# Edits to a nanobody against the SUKH-4 immunity protein

The target is the SUKH-4 immunity protein from Actinomycetes.

Target sequence: MSDWEQFLDRVPWFGGTAVAGEAKPWTRGPVPGLPALSALLGSATVTPVSEDGEAYELLTWGPPEDRRGWLCHPPRQEGTEEFHPIHRAFLAVCGGITEWFGEPGSWWRNLDEVLTADIANMQLSEVLDAGLEVPVQADEYYVVAVEANGNLTLAHHRSGRLLLFAQDHAFTGATPLPDCPPLLTIDEIPDLATWIETCAPAHQP

Starting nanobody, numbered sequentially along the chain: QVQLQESGGGLVQPGGSLRLSCAASGSTSSIKWTGWYRQPPGKQREWVATIHRDGRLQYADSVKGRFAISRDNAKNTVYLQMNDLKPEDTAVYYCNALARGKLSWGQGTQVTVSS

Here is the predicted structure of the unmutated complex.
Amino acid sequence: MSDWEQFLDRVPWFGGTAVAGEAKPWTRGPVPGLPALSALLGSATVTPVSEDGEAYELLTWGPPEDRRGWLCHPPRQEGTEEFHPIHRAFLAVCGGITEWFGEPGSWWRNLDEVLTADIANMQLSEVLDAGLEVPVQADEYYVVAVEANGNLTLAHHRSGRLLLFAQDHAFTGATPLPDCPPLLTIDEIPDLATWIETCAPAHQP
Amino acid sequence: QVQLQESGGGLVQPGGSLRLSCAASGSTSSIKWTGWYRQPPGKQREWVATIHRDGRLQYADSVKGRFAISRDNAKNTVYLQMNDLKPEDTAVYYCNALARGKLSWGQGTQVTVSS
């Protein structure tokens, strides 16, 4: 089975009208500052996909009979000037993840959108309830991931500092900020680069 | 673009039931999930339940077994059936939806559980 056929078997709600093109090996080179991601993607195959005039790419890796990967938007440069440099480096090779091919590991489990340019136009200041004060500069954090339960993963535009905004703030491995339980740090994952590198590790076949 | 409108809120006694509706219009075929949230008086907004495009359902622990989320695709409407209501369920209830990387919110409907 092609990678696209294996994807549709595992993600049957996608692709009723989608058309896959020819799969080709990865040629986009390493991503500066993201060596673990670069190693993963260096083993990838890219399948272009079109659905109702929208372009996607299925990035796949792993054993031929048990592929996994990401359904992504194509690489993107437009409208990314305000994003942290590591996010822009990611977008130069992958326009963000909108569907999973196989279960992602670590803190990317349960994420519905990851690093897409469209979600990154949302900032913490825009999602806070009116009058809620937080111990950070809310207009300096923007969204890098969205969960179906309303949780958001946020990054600082300049430093890349990583925060969770979560109503269910009782997470193993995450710590609420002082006097602000809905905002949490992730233990051992202080910034966006580390988050990408730990959540997209090289798979061991 | 997706627009959302909640309805069905009201005043109910403890132990009572209500059904909330979230009607979607616009580009509804692109909705990936629809969720319900609530904001109790003087408290932060909290997640309640989500229904995914593929039919998966998720609930906050505080409402499991009492609330049920469902969808009528022909009407582009998501429902929240709330049973065994308690005073702590008093809140403004909002629905939201994720479609093509954008979150859309309704304007909210008041639920008051009081004797």
């Amino acid at each position: 089975m092609s990678d696209w056929e294996q994807f549709l078997d595992r993600v049957p709600w996608f692709g009723g009208t989608a058309v896959a093109g020819e799969a080709k090996p990865w040629t986009r080179g390493p991503v500066p500052g993201l060596p673990a991601l670069s190693a993963l993607l260096g083993s990838a195959t890219v399948t272009p996909v079109s659905e109702d005039g929208e372009a996607y790419e299925l990035l796949t890796w792993g054993p031929p009979e048990d592929r996994r990967g990401w359904l992504c938007h194509p690489p993107r440069q437009e409208g990314t000037e305000e994003f942290h440099p590591i996010h822009r480096a990611f977008l130069a090779v992958c326009g963000g993840i909108t569907e999973w091919f196989g279960e992602p590991g670590s803190w990317w489990r349960n994420l519905d959108e990851v690093l897409t340019a469209d979600i990154a136009n949302m900032q913490l200041s825009e999602v806070l309830d009116a009058g809620l004060e937080v111990p950070v500069q809310a207009d300096e954090y923007y969204v890098v991931a969205v969960e179906a339960n309303g949780n958001l993963t946020l990054a600082h535009h300049r430093s890349g500092r990583l925060l969770l905004f979560a109503q269910d703030h009782a997470f193993t491995g995450a710590t609420p900020l002082p006097d602000c339980p809905p905002l949490l740090t992730i233990d051992e994952i202080p910034d966006l680069a580390t988050w990408i590198e730990t959540c997209a590790p090289a798979h061991q076949p | 673009q997706v627009q959302l409108q909640e309805s069905g809120g009201g005043l109910v006694q403890p132990g009572g039931s209500l059904r909330l509706s979230c009607a979607a219009s616009g580009s509804t075929s692109s909705i990936k999930w629809t969720g319900w949230y609530r904001q109790p008086p003087g408290k932060q907004r909290e997640w309640v339940a989500t229904i995914h495009r593929d039919g998966r359902l998720q609930y906050a622990d505080s409402v499991k077994g009492r609330f049920a989320i469902s969808r009528d695709n022909a009407k582009n409407t998501v429902y929240l059936q709330m049973n065994d209501l308690k005073p702590e369920d008093t809140a403004v209830y909002y629905c939201n939806a994720l479609a093509r990387g954008k979150l859309s919110w309704g304007q909210g409907t008041q639920v008051t559980v009081s004797s």

All structures and binding effects here come from computation, not from measurement.

## 1. D54S

The first edit replaces D54 in the binder's CDR2 with serine. The starting design has no reliably modelled position on the target, so the aspartate's contacts are unknown. Upon D54S, the complex is predicted to form more readily, and this design becomes the baseline. S54 rests against target W13. A small, uncharged side chain probably suits this spot beside an aromatic ring better than a carboxylate does.

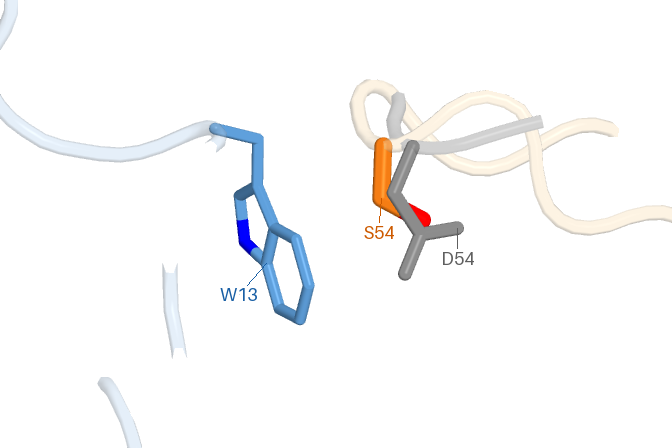
D54S near target W13, with the old side chain in gray, the new one in orange and target residues in blue. Each close-up shows one of several predicted models, with close polar atoms joined by dashes; the text counts only contacts that most of the models share.

## 2. L98I

Binder L98, in CDR3, lies against target V146 and is changed to isoleucine. With L98I, the predicted association deteriorates, so leucine stays. I98 contacts target E113 instead of V146, while binder W33 gains contact with target D112 and binder Q39 forms a hydrogen bond to target D129. These additions do not make up the loss, which may arise because isoleucine branches nearer the backbone and fits the site less well.

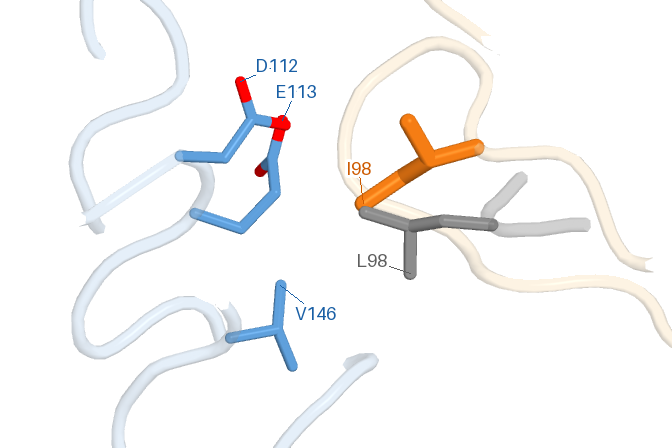
L98I with target D112, E113 and V146.

## 3. L98R

The same leucine beside target V146 becomes arginine. Against the baseline, L98R is predicted to leave a much poorer binder and is dropped. The nanobody no longer docks in any dependable way. Although the acidic target residues D112 and E113 are nearby, this position appears to need a hydrophobic surface more than a complementary charge.

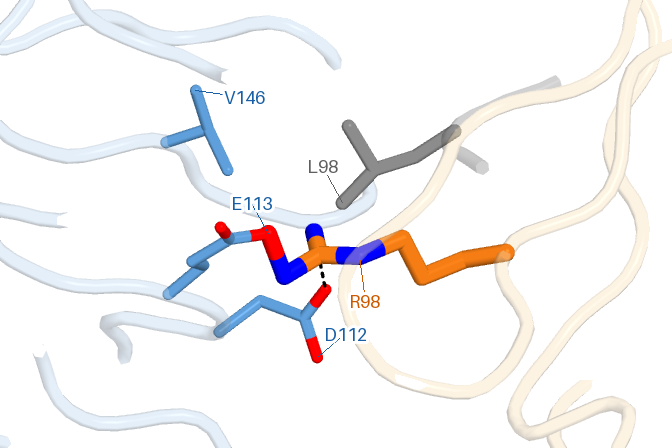
L98R with target D112, E113 and V146.

## 4. K102T

Binder K102, in CDR3, has no lasting contact with the target and is replaced by threonine. The K102T design is predicted to bind roughly on par with the baseline, which keeps its lysine. T102 only grazes target D118, and binder Y37 loses its hydrogen bond to the backbone of target N149. Neither that bond nor the lysine's charge seems to contribute much.

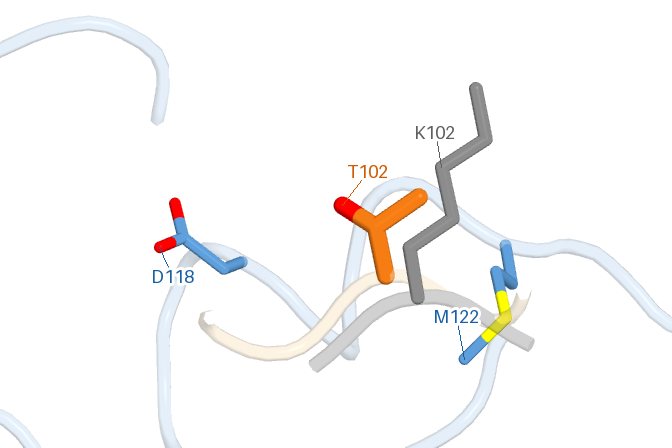
K102T with target D118 and M122.

## 5. G101N

Binder G101, also in CDR3, brushes target D118, I119 and M122. Swapping in asparagine is expected to give a far weaker binder, and the glycine is retained. No trustworthy model of the complex emerges. There may be little room for a side chain here, or the loop may need a backbone conformation that glycine adopts most easily.

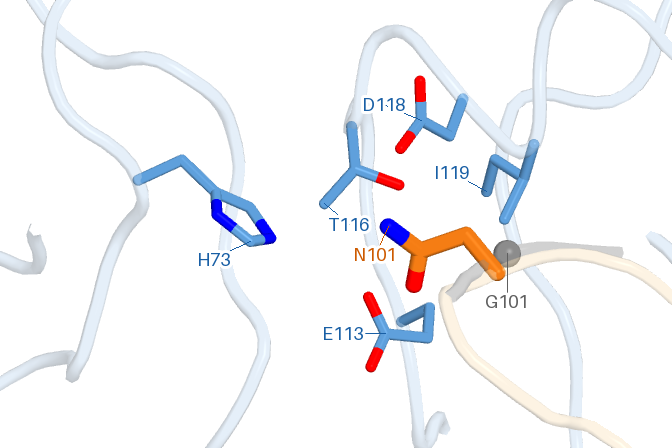
G101N with target E113, D118 and I119 among the surrounding residues.

## 6. K102F

This design puts phenylalanine in place of binder K102, which has no stable target partner. Predicted binding stays about where it was, and the baseline is unchanged. F102 leans on target D118, binder W33 gains contact with target D112, and the bond from binder Y37 to target N149 is again lost. Lysine, threonine and phenylalanine perform alike, suggesting a tolerant position at the edge of the interface.

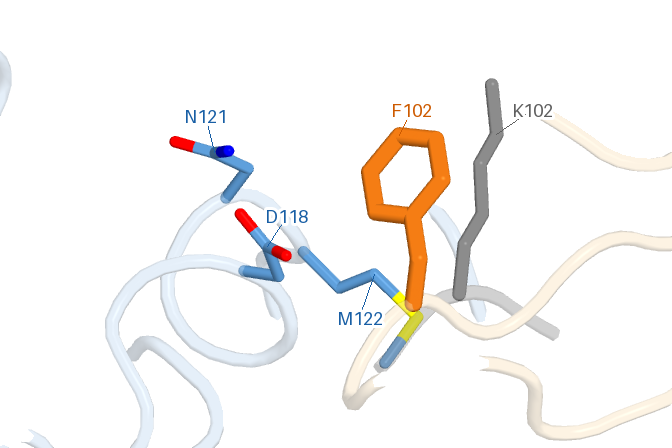
K102F with target D118, N121 and M122.

## 7. L98Q

Glutamine replaces binder L98, the neighbor of target V146. Upon L98Q, the complex is predicted to form far less readily, and the edit is discarded. As with arginine, the binding arrangement becomes uncertain. Glutamine is neutral and close to leucine in size, so polarity is a likelier cause than charge or bulk alone.

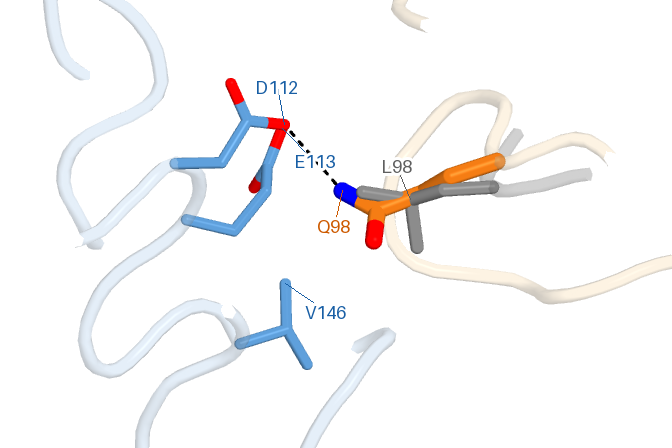
L98Q with target D112, E113 and V146.

## 8. G101R

Arginine replaces binder G101, which lightly touches target D118, I119 and M122. With G101R, the modelled association deteriorates sharply, so the baseline stands. Again no reliable complex is found. A possible charge pairing with target D118 does not rescue the edit, which supports the idea that this position needs glycine's small size or flexibility.

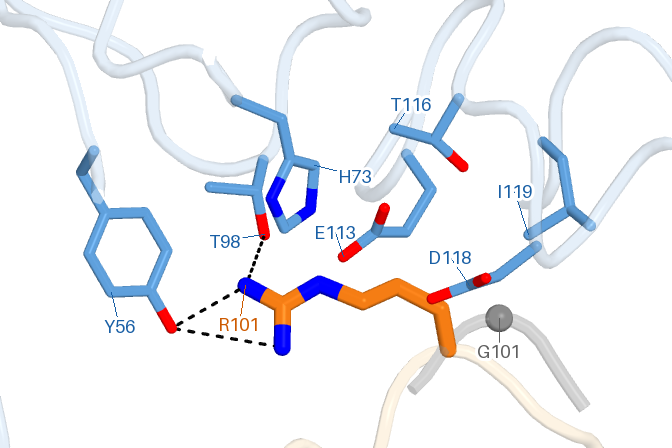
G101R with target E113, D118 and I119 among the surrounding residues.

## 9. W33F

Binder W33, in CDR1, hydrogen-bonds to target D112 and lies against target E147 and A148. Here it becomes phenylalanine. Against the baseline, W33F is predicted to make a much better binder, and it joins D54S in the new baseline.

F33 cannot donate the hydrogen bond, but it sits against target D112, V146, E147 and A148. Binder H52 now hydrogen-bonds to target D112, while binder Y37 loses its bond to the backbone of target N149. The smaller ring probably fits this patch more closely, with the histidine standing in as a polar partner for the aspartate.

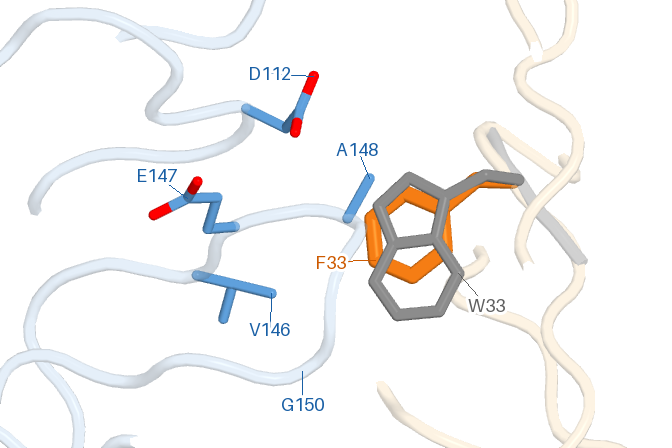
W33F with target D112, V146, E147, A148 and G150.

## 10. L98Y

In the new baseline, binder L98 makes only light contact with target E113 and V146. The edit changes it to tyrosine. This design is expected to bind about as tightly as the baseline, and leucine is kept. Y98 lies against target E113 and I119, while binder F33 loses contact with target D112. The ring may supply the hydrophobic surface that arginine and glutamine lack, although the comparison is imperfect because those edits were made alongside W33.

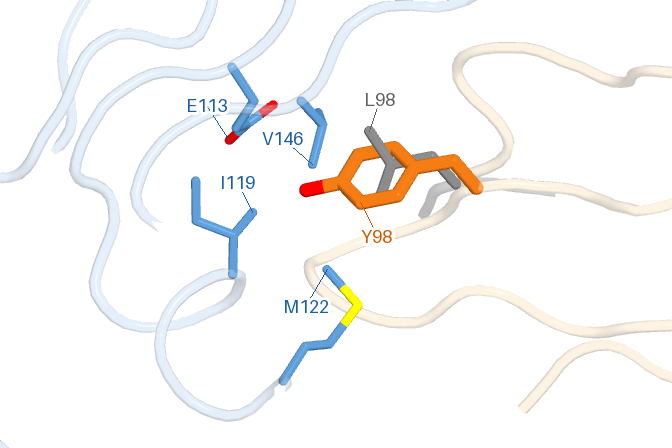
L98Y with target E113, I119, M122 and V146.

## 11. S54K

Binder S54 rests on target W13 and is changed to lysine. Swapping in S54K is expected to leave a weaker binder, so serine remains. K54 still contacts W13, and the contacts alone do not explain the decline. Since serine outperforms both aspartate and lysine, its advantage may lie in being small and neutral.

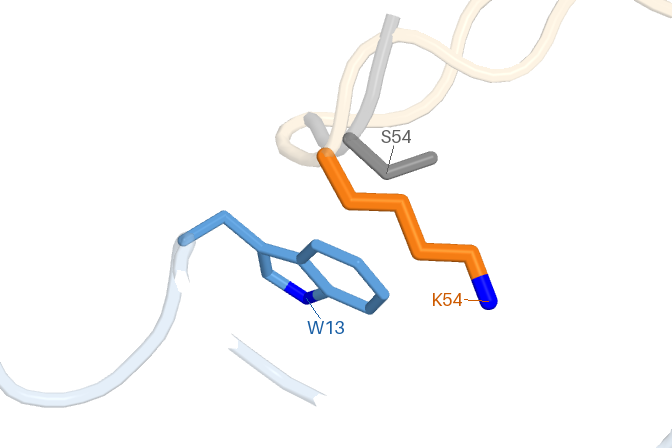
S54K beside target W13.

## 12. S54Y

Tyrosine now replaces the same serine beside target W13. Predicted binding drops steeply, and S54Y is not carried forward. Y54 keeps the contact with W13, but interactions elsewhere disappear: binder K32 no longer lies against target D112, binder H52 loses its hydrogen bond to that residue, and binder R100 loses its salt bridge with target E54. The bulky ring probably shifts the nanobody enough to disturb all of its CDR loops.

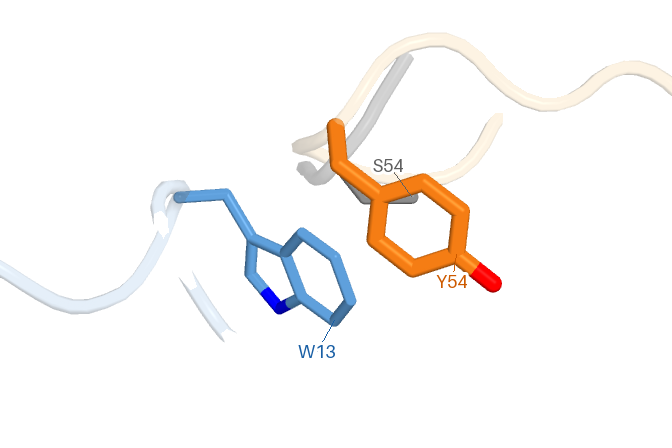
S54Y beside target W13.

## 13. K32L

Binder K32, in CDR1, forms a salt bridge with target E113 and hydrogen bonds to the side chain of target T98 and the backbones of target T98 and D112. It also lies against D112. Upon its replacement by leucine, the complex is predicted to form far less readily, and the lysine stays. The model cannot place this design with any certainty. Leucine offers a hydrocarbon chain but no charge or side-chain hydrogen-bond donor, which likely leaves this polar site unsatisfied.

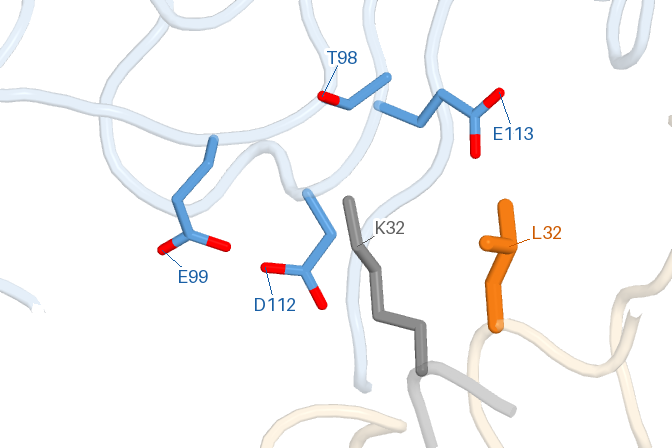
K32L with target T98, E99, D112 and E113.

## 14. K32N

Asparagine replaces binder K32, the partner of target T98, D112 and E113. With K32N, the predicted association is much worse, and the edit is set aside. The docking is again unresolved. Asparagine can donate hydrogen bonds but is short and neutral, so the site seems to require lysine's reach, its positive charge, or both.

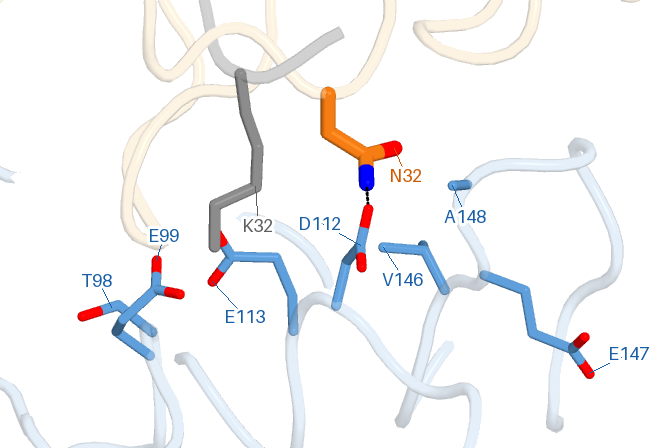
K32N with target T98, D112 and E113 among the surrounding residues.

## 15. R100P

Binder R100, in CDR3, forms a salt bridge with target E54 and is changed to proline. Against the baseline, R100P is predicted to leave a far poorer binder, so arginine is retained. P100 just reaches target E113 and has no salt bridge, while binder K32 loses its close fit against target D112 and binder H52 its hydrogen bond there. Proline both removes the charge and constrains the backbone, and this design cannot separate the two effects.

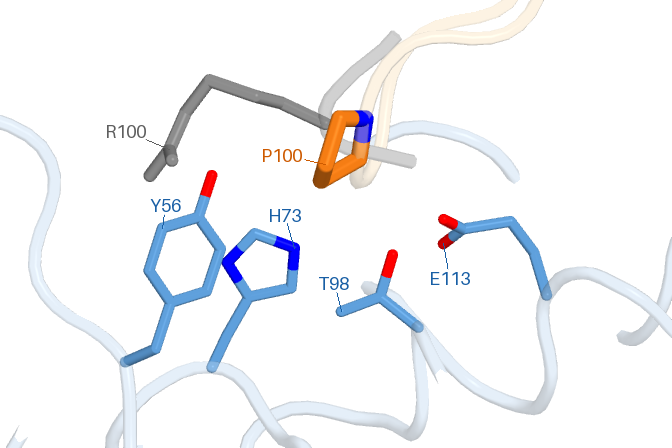
R100P with target Y56, H73, T98 and E113, with the old binder overlaid on the new pose.

## 16. S30R

Binder S30, in CDR1, has no persistent target contact and becomes arginine. The S30R design is predicted to bind more tightly than the baseline and replaces it. R30 forms a salt bridge with target E51. The long, positive side chain apparently reaches an acidic group that serine cannot, without displacing an existing contact.

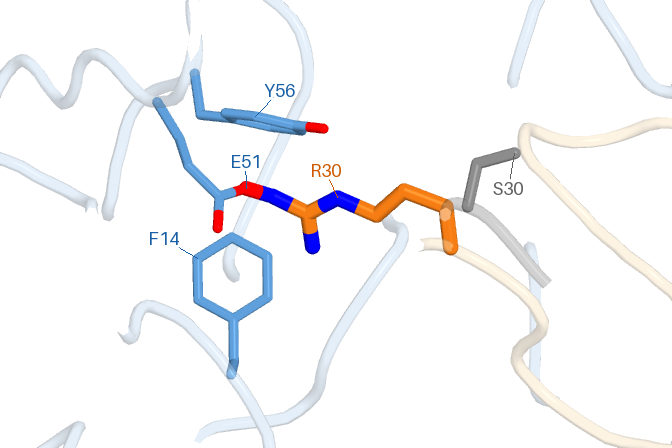
S30R with target F14, E51 and Y56.

## The final design and what the predictions favor

The best design combines S30R, W33F and D54S. It is predicted to bind far better than the starting nanobody, and its interface is modelled with confidence.

Final sequence: QVQLQESGGGLVQPGGSLRLSCAASGSTSRIKFTGWYRQPPGKQREWVATIHRSGRLQYADSVKGRFAISRDNAKNTVYLQMNDLKPEDTAVYYCNALARGKLSWGQGTQVTVSS

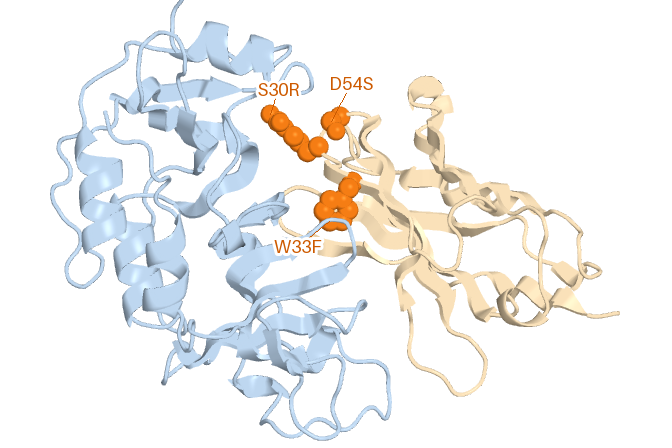
The whole final complex, with the target in pale blue, the binder in pale orange and the side chains that differ from the start as orange spheres.

The predictions favor long, positive side chains placed where they can reach the target's acidic residues. Binder K32 appears central, engaging target T98, D112 and E113, while binder R30 pairs with target E51 and binder R100 with target E54. Positive charge is not a general remedy, since it lowers predicted binding at binder positions 54, 98 and 101.

Elsewhere, shape seems decisive. Binder position 33 favors phenylalanine over tryptophan against target D112 and V146 to A148. Position 54 favors a small, neutral residue beside target W13, position 98 accepts leucine or tyrosine, and position 101 favors glycine. Position 102 tolerates varied side chains.

The final model also shows contacts whose importance is untested. Binder R45 and R56 form salt bridges with target D129 and D112, respectively, and binder Y37 and T50 hydrogen-bond to the backbones of target G150 and A148. Binder Q44 lies against target L132, W47 against target N149 and Q167, R53 against target W13, and L103 against target M122.

On the binder, the predictions argue against removing the charge of K32, placing proline at 100, adding a side chain at 101, using isoleucine, glutamine or arginine at 98, and putting bulk or charge at 54.